A helical minibinder for a Sel1 repeat protein

A protein surface that mixes oily and charged side chains asks two things of a partner: to cover the nonpolar atoms closely, and to give nearby polar groups something in return for the water they lose. The Sel1 domain repeat-containing protein of Candidatus Amoebophilus asiaticus presents such a surface, largely helical, with aromatic and aliphatic residues lying among lysines, arginines and an aspartate.

The target sequence is: MYQYGESVDKDYVKVVGWYQKAAAQGLARAQHNLGILYANGRGINKDEEQAVAWHQKAAEQGNMYAQNNLGDMYHKGWGVEKNDIKALKWYERAASQGDAEVQYNLERMYYNGWG

The starting binder, 75 residues long, is: DDDERDAARRRRSRRARLRLLFEIVEDLEEFLERQEEQAKDGDDDEREEIESLRAEVRRLKAFVKREAAEFEREQ

Modelled complex:
């Protein structure tokens, strides 16, 4: 039992159950962030299949970051059978949305020194 | 040199974690508003769950605000 992981998990555990309900109601950012929690095991046991399922729902709603992460998961075979055709499909959708927004955010980060 | 690179990595990781927590709080606040509207005609169990959620969201928000203030002071 990791003392470090147990301490951090207590902070997340109390809210994860509620967050799962929020994601189930269709909030795309909640679905994407829940996918992140499952992928990293924060406040909930790590489960890559659940991470894929939640990223899939967010990606279908147009969430660019979920589309990119889902592409990675298909490319690497994390939580799903590896499938580069599906990975490319999701990467292309993210790229079509992200060029202006990602570039704008990066420019702000560089000018503000946020890193 | 390696110490500075490690410190920068820890700052970026802490900043990303705070951003995630702020987003979780915001999403839970939106969810809470929806639950409060639906619970106007709900039973006692639903009202108790809403009160529990409200308390957890307030506590998490206060924690995140404190952590963010500490992070900014350390910059």
């Amino acid at each position: 039992m990791y003392q470090y992981g147990e301490s951090v998990d207590k902070d997340y555990v109390k809210v994860v159950g509620w967050y799962q309900k929020a994601a189930a109601q269709g909030l795309a950012r909640a679905q994407h962030n829940l996918g992140i929690l499952y992928a990293n095991g924060r406040g909930i046991n790590k489960d890559e299949e659940q991470a894929v399922a939640w990223h899939q729902k967010a990606a279908e709603q147009g969430n660019m970051y979920a589309q990119n992460n889902l592409g990675d998961m298909y490319h690497k075979g994390w939580g799903v059978e590896k499938n580069d055709i599906k990975a490319l499909k999701w990467y292309e959708r993210a790229a079509s949305q992200g060029d202006a927004e990602v570039q704008y955010n990066l420019e702000r980060m560089y000018y503000n020194g946020w890193g | 040199d390696d110490d500075e690179r490690d410190a920068a990595r820890r700052r970026r990781s802490r900043r990303a974690r705070l951003r995630l927590l702020f987003e979780i709080v915001e999403d839970l606040e939106e969810f809470l508003e929806r639950q409060e509207e639906q619970a106007k005609d709900g039973d006692d169990d639903e009202r108790e769950e809403i009160e529990s959620l409200r308390a957890e969201v307030r506590r998490l928000k206060a924690f995140v605000k404190r952590e963010a203030a500490e992070f900014e002071r350390e910059q």

The binder's first helix lays Leu21, Ile24, Leu28 and Phe31 along a strip of the target that includes Tyr12, Val15, Trp18 and Tyr19, while its acidic side chains meet target Arg29. Its second helix reaches target Lys14, Val15 and Trp18. All structures and effects on binding described here come from computation, not from experiment. Each mutant is made from, and compared with, the best design so far, called the working design.

With glutamate in place of Asp27 and tryptophan in place of Phe31, the binder scores far below the starting design. Asp27 originally hydrogen-bonds to target Tyr19 and forms a salt bridge with target Arg29, while Phe31 rests against the target's Trp18, Lys21, Ala22 and Gln25. The mutant has no reliably predicted position on the target. Both new side chains are larger, and either might upset a close fit.

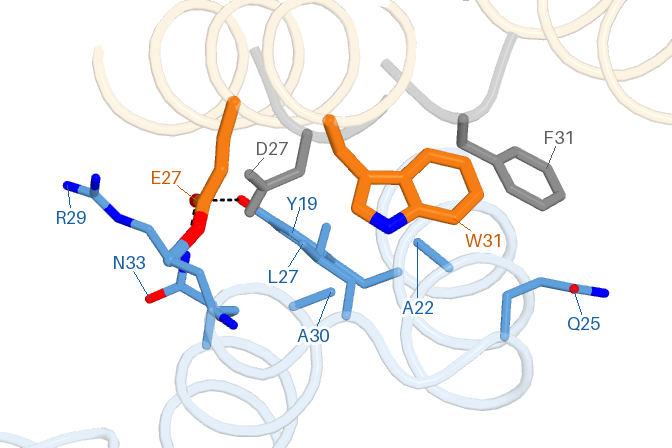
Glutamate for Asp27 and tryptophan for Phe31 near target Tyr19, Ala22, Gln25 and Arg29, with old side chains gray, new ones orange and target residues blue. These views use one predicted model apiece and draw its polar contacts as dashes; a bond that most other predictions lack is treated as absent in the text.

Tryptophan in place of Phe31, now with tyrosine in place of Leu53, is predicted to weaken binding greatly. Both original residues touch target Trp18, and again the mutant cannot be placed with confidence. The shared tryptophan is a suspect, but it is never tested alone.

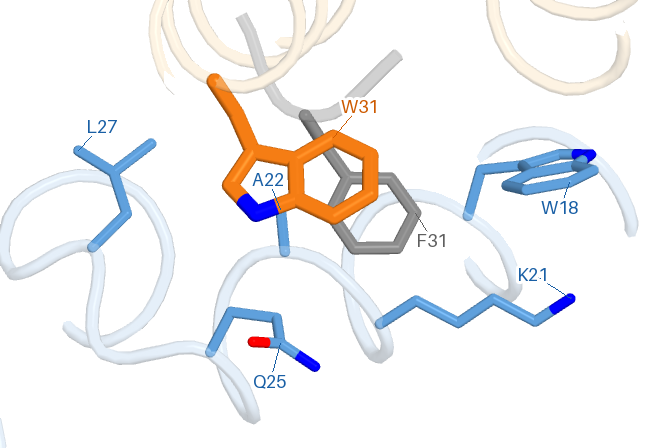
Tryptophan for Phe31 beside target Trp18, Lys21, Ala22 and Gln25.

When the binder takes glutamine in place of both Leu20 and Phe31, the modelled interface deteriorates sharply. Leu20 lies against target Asn33 in the starting design; in the mutant, the whole binding arrangement is uncertain. Exchanging nonpolar side chains for amides probably sacrifices hydrophobic packing, though the two effects cannot be separated.

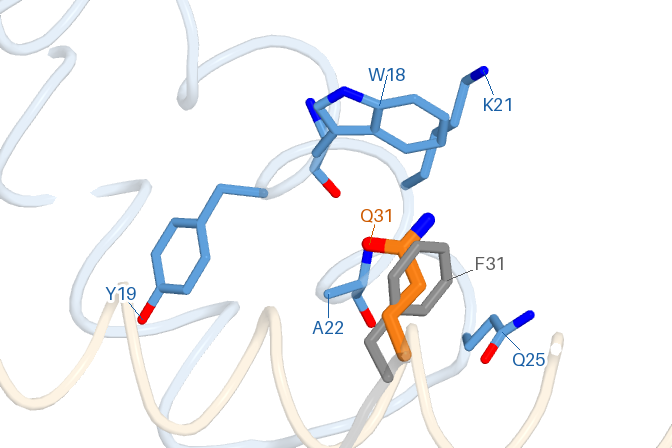
Glutamine for Phe31, laid onto the earlier design's pose, near target Trp18, Tyr19, Lys21, Ala22 and Gln25.

Leucine in place of Phe31, on its own, scores below the starting design. It keeps the contact with target Ala22 but no longer reaches Trp18, Lys21 or Gln25, and a new contact between binder Arg34 and target Leu27 does not make up the difference. Nonpolar character alone seems insufficient here, and the breadth of the phenyl ring appears to matter. Phe31 stays.

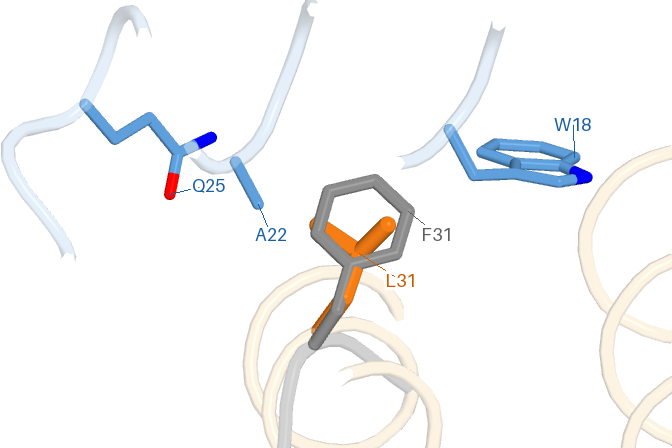
Leucine for Phe31 near target Trp18, Ala22 and Gln25, with the old binder laid onto the new pose.

Lysine in place of Glu56 is predicted to strengthen binding. The glutamate touches target Lys14; the lysine keeps that contact and also reaches target Asp11. A positive charge may suit the neighborhood of this aspartate, although the model shows packing and no salt bridge. Binder Arg17 also gains contact with target Arg42, and binder Leu53 with target Val15. This mutant becomes the working design.

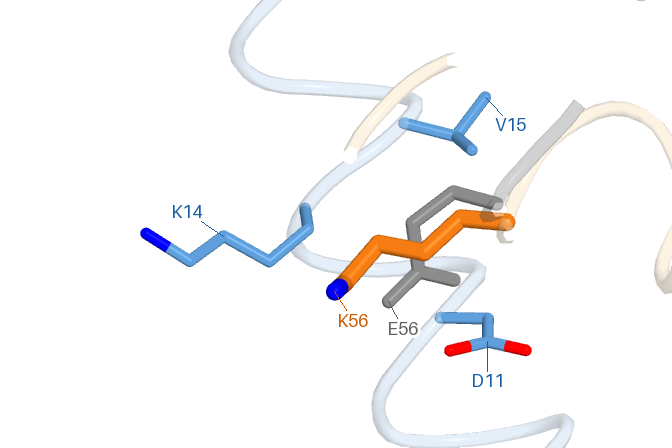
Lysine for Glu56 near target Asp11, Lys14 and Val15, with the old binder laid onto the new pose.

Aspartate in place of Glu49 leaves the modelled interface about as good as before. The shorter acid still lies against target Trp18, suggesting that this contact does not need the extra methylene group. The working design keeps glutamate.

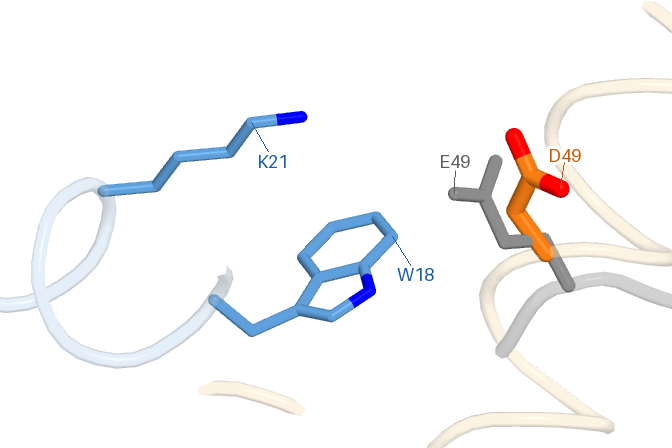
Aspartate for Glu49 beside target Trp18 and Lys21.

A mutant with phenylalanine in place of Leu21 and glutamate in place of Arg59 scores far below the working design. The phenylalanine touches target Tyr12, as the leucine does. Arg59, however, forms a salt bridge with target Asp11 in the working design, and glutamate sets one negative charge near another. Repulsion is a plausible cause, though the larger ring may contribute.

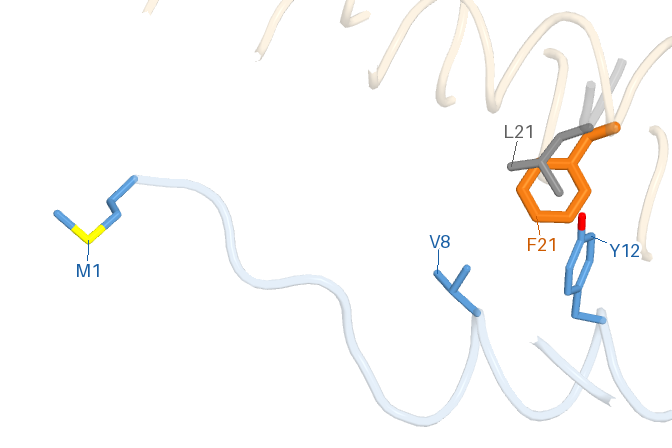
Phenylalanine for Leu21 near target Met1, Val8 and Tyr12.

Lysine in place of Glu26, together with glutamine in place of Glu67, is predicted to weaken binding. The salt bridge from Glu26 to target Arg29 gives way to neighboring positive charges, and Gln67 loses the glutamate's contact with target Tyr4. Binder Leu20 gains contact with target Leu37, but the pair is rejected. The charge reversal is the likelier cause, without being isolated.

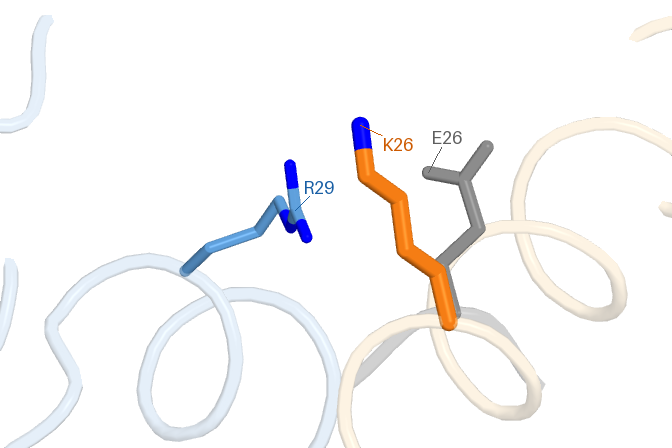
Lysine for Glu26 beside target Arg29.

The modelled interface deteriorates with glutamine in place of Glu23 and arginine in place of Glu67. Gln23 preserves both the packing against target Arg29 and the hydrogen bond to target Asn33, but carries no negative charge to complement the arginine. Arg67 fails to hold target Tyr4, and binder Leu60 slips off target Val15. Any of these losses could contribute.

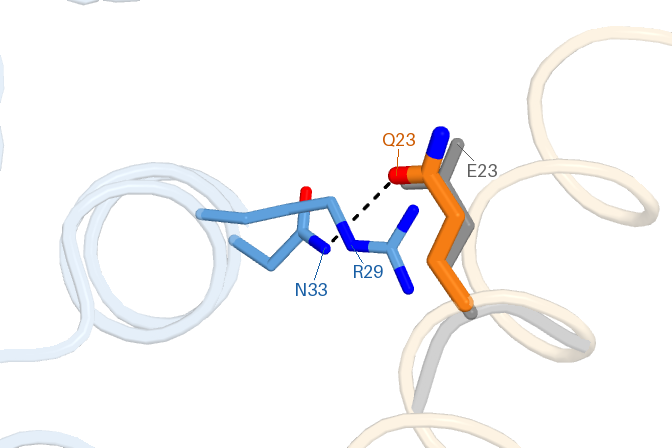
Glutamine for Glu23 beside target Arg29 and Asn33.

Combining methionine in place of Ile24 with lysine in place of Arg59 is predicted to strengthen binding. Isoleucine touches target Tyr19 and Leu37, whereas the longer, more flexible methionine lies across Tyr12, Val15 and Tyr19. Binder Leu20 picks up target Ile36 and Leu37, while binder Leu28 and Leu60 lose their hold on target Val15, and binder Phe63 leaves target Val8. Lys59 only grazes target Asp11, giving up the salt bridge. Better nonpolar packing may outweigh that loss, but neither replacement is tested alone. Both enter the working design.

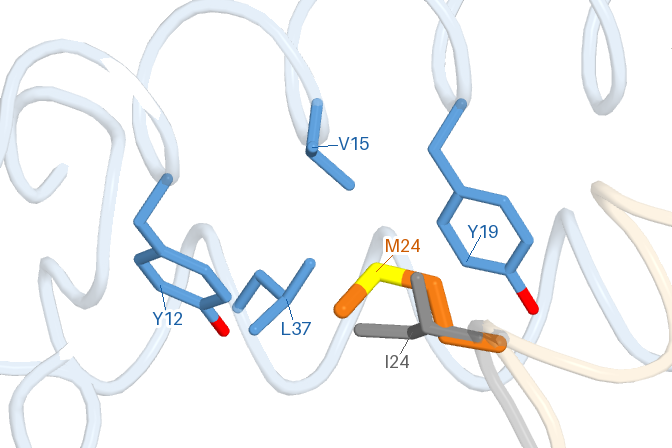
Methionine for Ile24 among target Tyr12, Val15, Tyr19 and Leu37.

Phenylalanine in place of Arg17 scores level with the working design. The ring keeps the contact with target Arg42 and removes a pairing of like charges. The binder also shifts, and its Ser13 forms a hydrogen bond to the same arginine. These apparently helpful changes bring no net gain, so Arg17 remains.

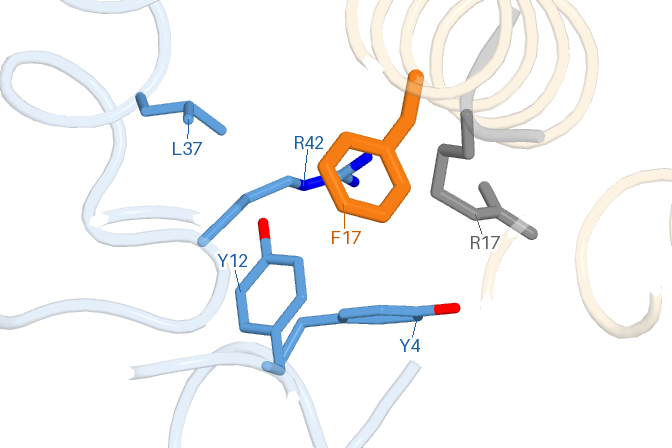
Phenylalanine for Arg17 near target Tyr4, Tyr12, Leu37 and Arg42.

With arginine in place of Glu51, the modelled interface deteriorates greatly. Neither side chain touches the target consistently, so direct contacts do not explain the result. Elsewhere, binder Leu20, Met24 and Glu49 lose target Ile36, Val15 and Trp18, respectively, while Met24 gains target Leu37 and binder Leu32 gains target Trp18. The effect may be indirect, through the binder's charge or the set of its helices.

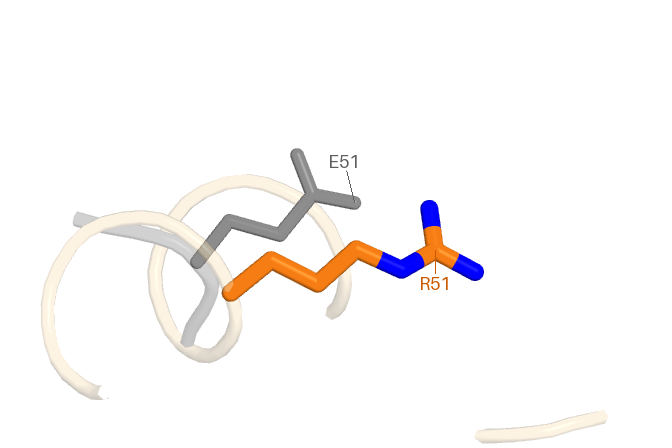
Arginine for Glu51, with no target residue close enough to be drawn.

Leucine in place of Glu30 and asparagine in place of Glu49 make little difference to predicted binding. Position 30 has no lasting target contact before or after, and Asn49 still touches target Trp18, so charge seems dispensable for that contact. The binder shifts and its Lys56 reaches target Val15, but neither replacement is kept.

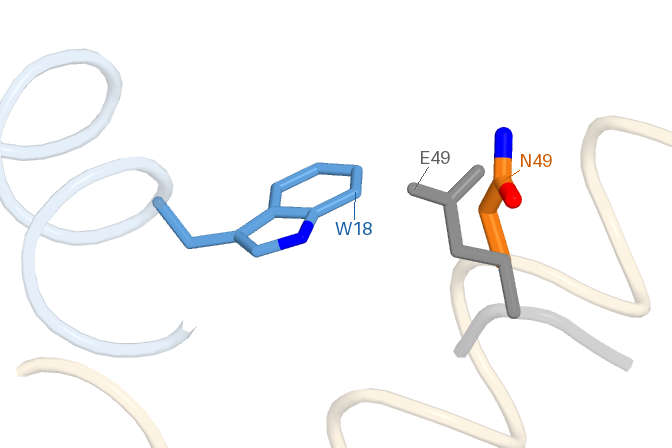
Asparagine for Glu49 beside target Trp18.

Given glutamine in place of Lys59 and proline in place of Glu67, the binder scores far below the working design. The faint contact from position 59 to target Asp11 disappears, while position 67, by now free of the target, stays so. The binder moves: its Met24, Leu28 and Leu32 gain nonpolar contacts, and its Leu53 loses target Val15. Proline lacks the backbone hydrogen that a helix uses for bonding and may distort the second helix, though the glutamine could share responsibility.

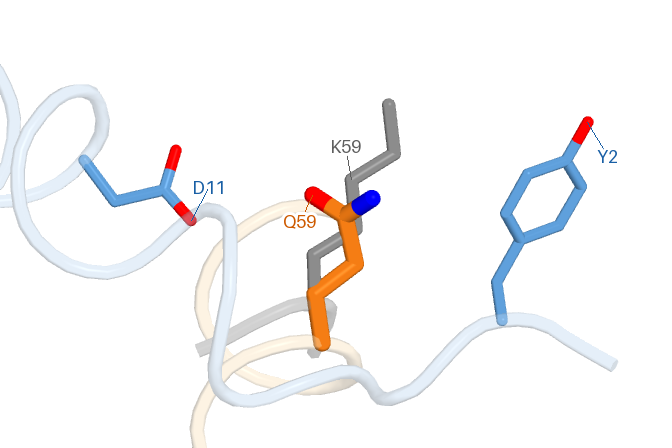
Glutamine for Lys59 near target Tyr2 and Asp11.

Predicted binding is essentially unchanged by glutamate in place of Ser13 and alanine in place of Glu70. Neither position is in regular contact with the target in either design, which fits the result. The working design stands.

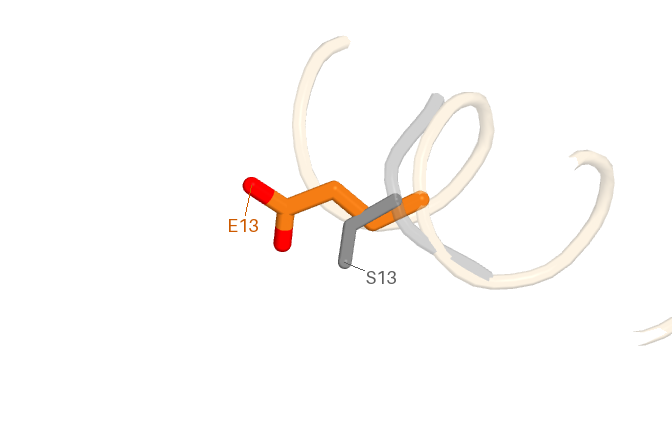
Glutamate for Ser13, with no target residue close enough to be drawn.

With alanine in place of Leu53 and glutamine in place of Leu60, the modelled interface improves. Ala53 gives up target Val15 but still touches Trp18, and Gln60 lies against target Tyr12, where the leucine only brushes Val15. On the first helix, Leu28 regains target Val15 and Leu32 meets target Trp18. Less nonpolar bulk on the second helix may let the first settle more closely, although the credit belongs to the pair. Both replacements are kept.

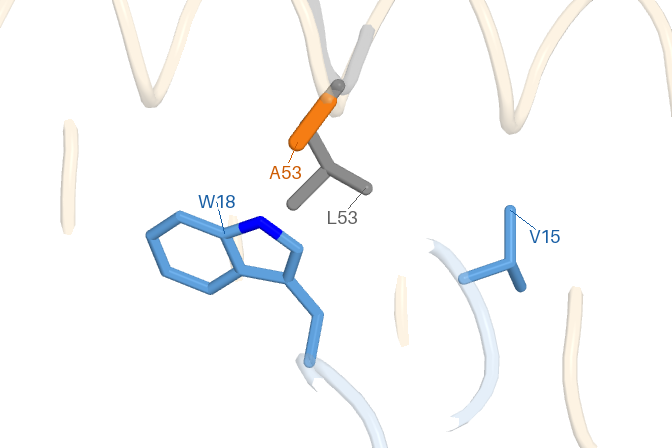
Alanine for Leu53 beside target Val15 and Trp18.

This last mutant is the best overall. It carries Met24, Ala53, Lys56, Lys59 and Gln60, has a confidently predicted interface, and scores far above the starting design.

Its sequence is: DDDERDAARRRRSRRARLRLLFEMVEDLEEFLERQEEQAKDGDDDEREEIESARAKVRKQKAFVKREAAEFEREQ

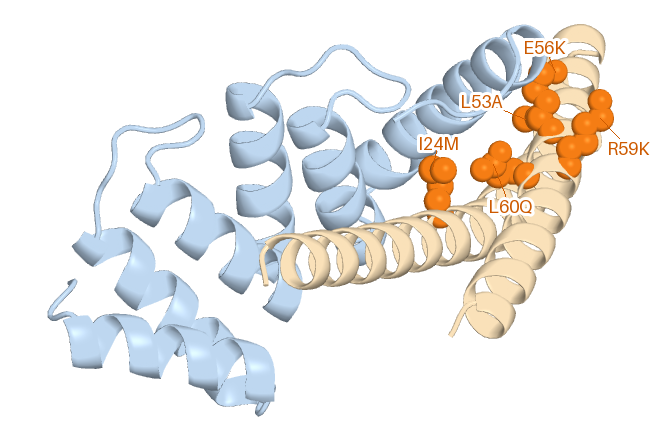
The final complex, with the target pale blue, the binder pale orange and side chains that differ from the start shown as orange spheres.

For this target, the predictions favor a first helix that covers the nonpolar strip closely. Phenylalanine at binder position 31 spans target Trp18, Lys21, Ala22 and Gln25. Methionine at 24 and leucines at 21, 28 and 32 together cover target Tyr12, Val15, Trp18 and Tyr19, and leucine at 20 extends the patch to target Ile36 and Leu37. Alongside, the favored design keeps acids at 23, 26 and 27 around target Arg29, with hydrogen bonds to target Asn33 and Tyr19. On the second helix, the predictions favor lysine at 56 near target Asp11, and a small residue at 53 paired with glutamine at 60. Positions 17 and 49 tolerate the alternatives tried.

The predictions argue against leucine at 31 and against arginine at 51, even though that position lies off the interface. Less certainly, because these changes come in pairs, they discourage tryptophan or glutamine at 31, loss of negative charge near target Arg29, an acid at 59 facing target Asp11, and proline within the second helix.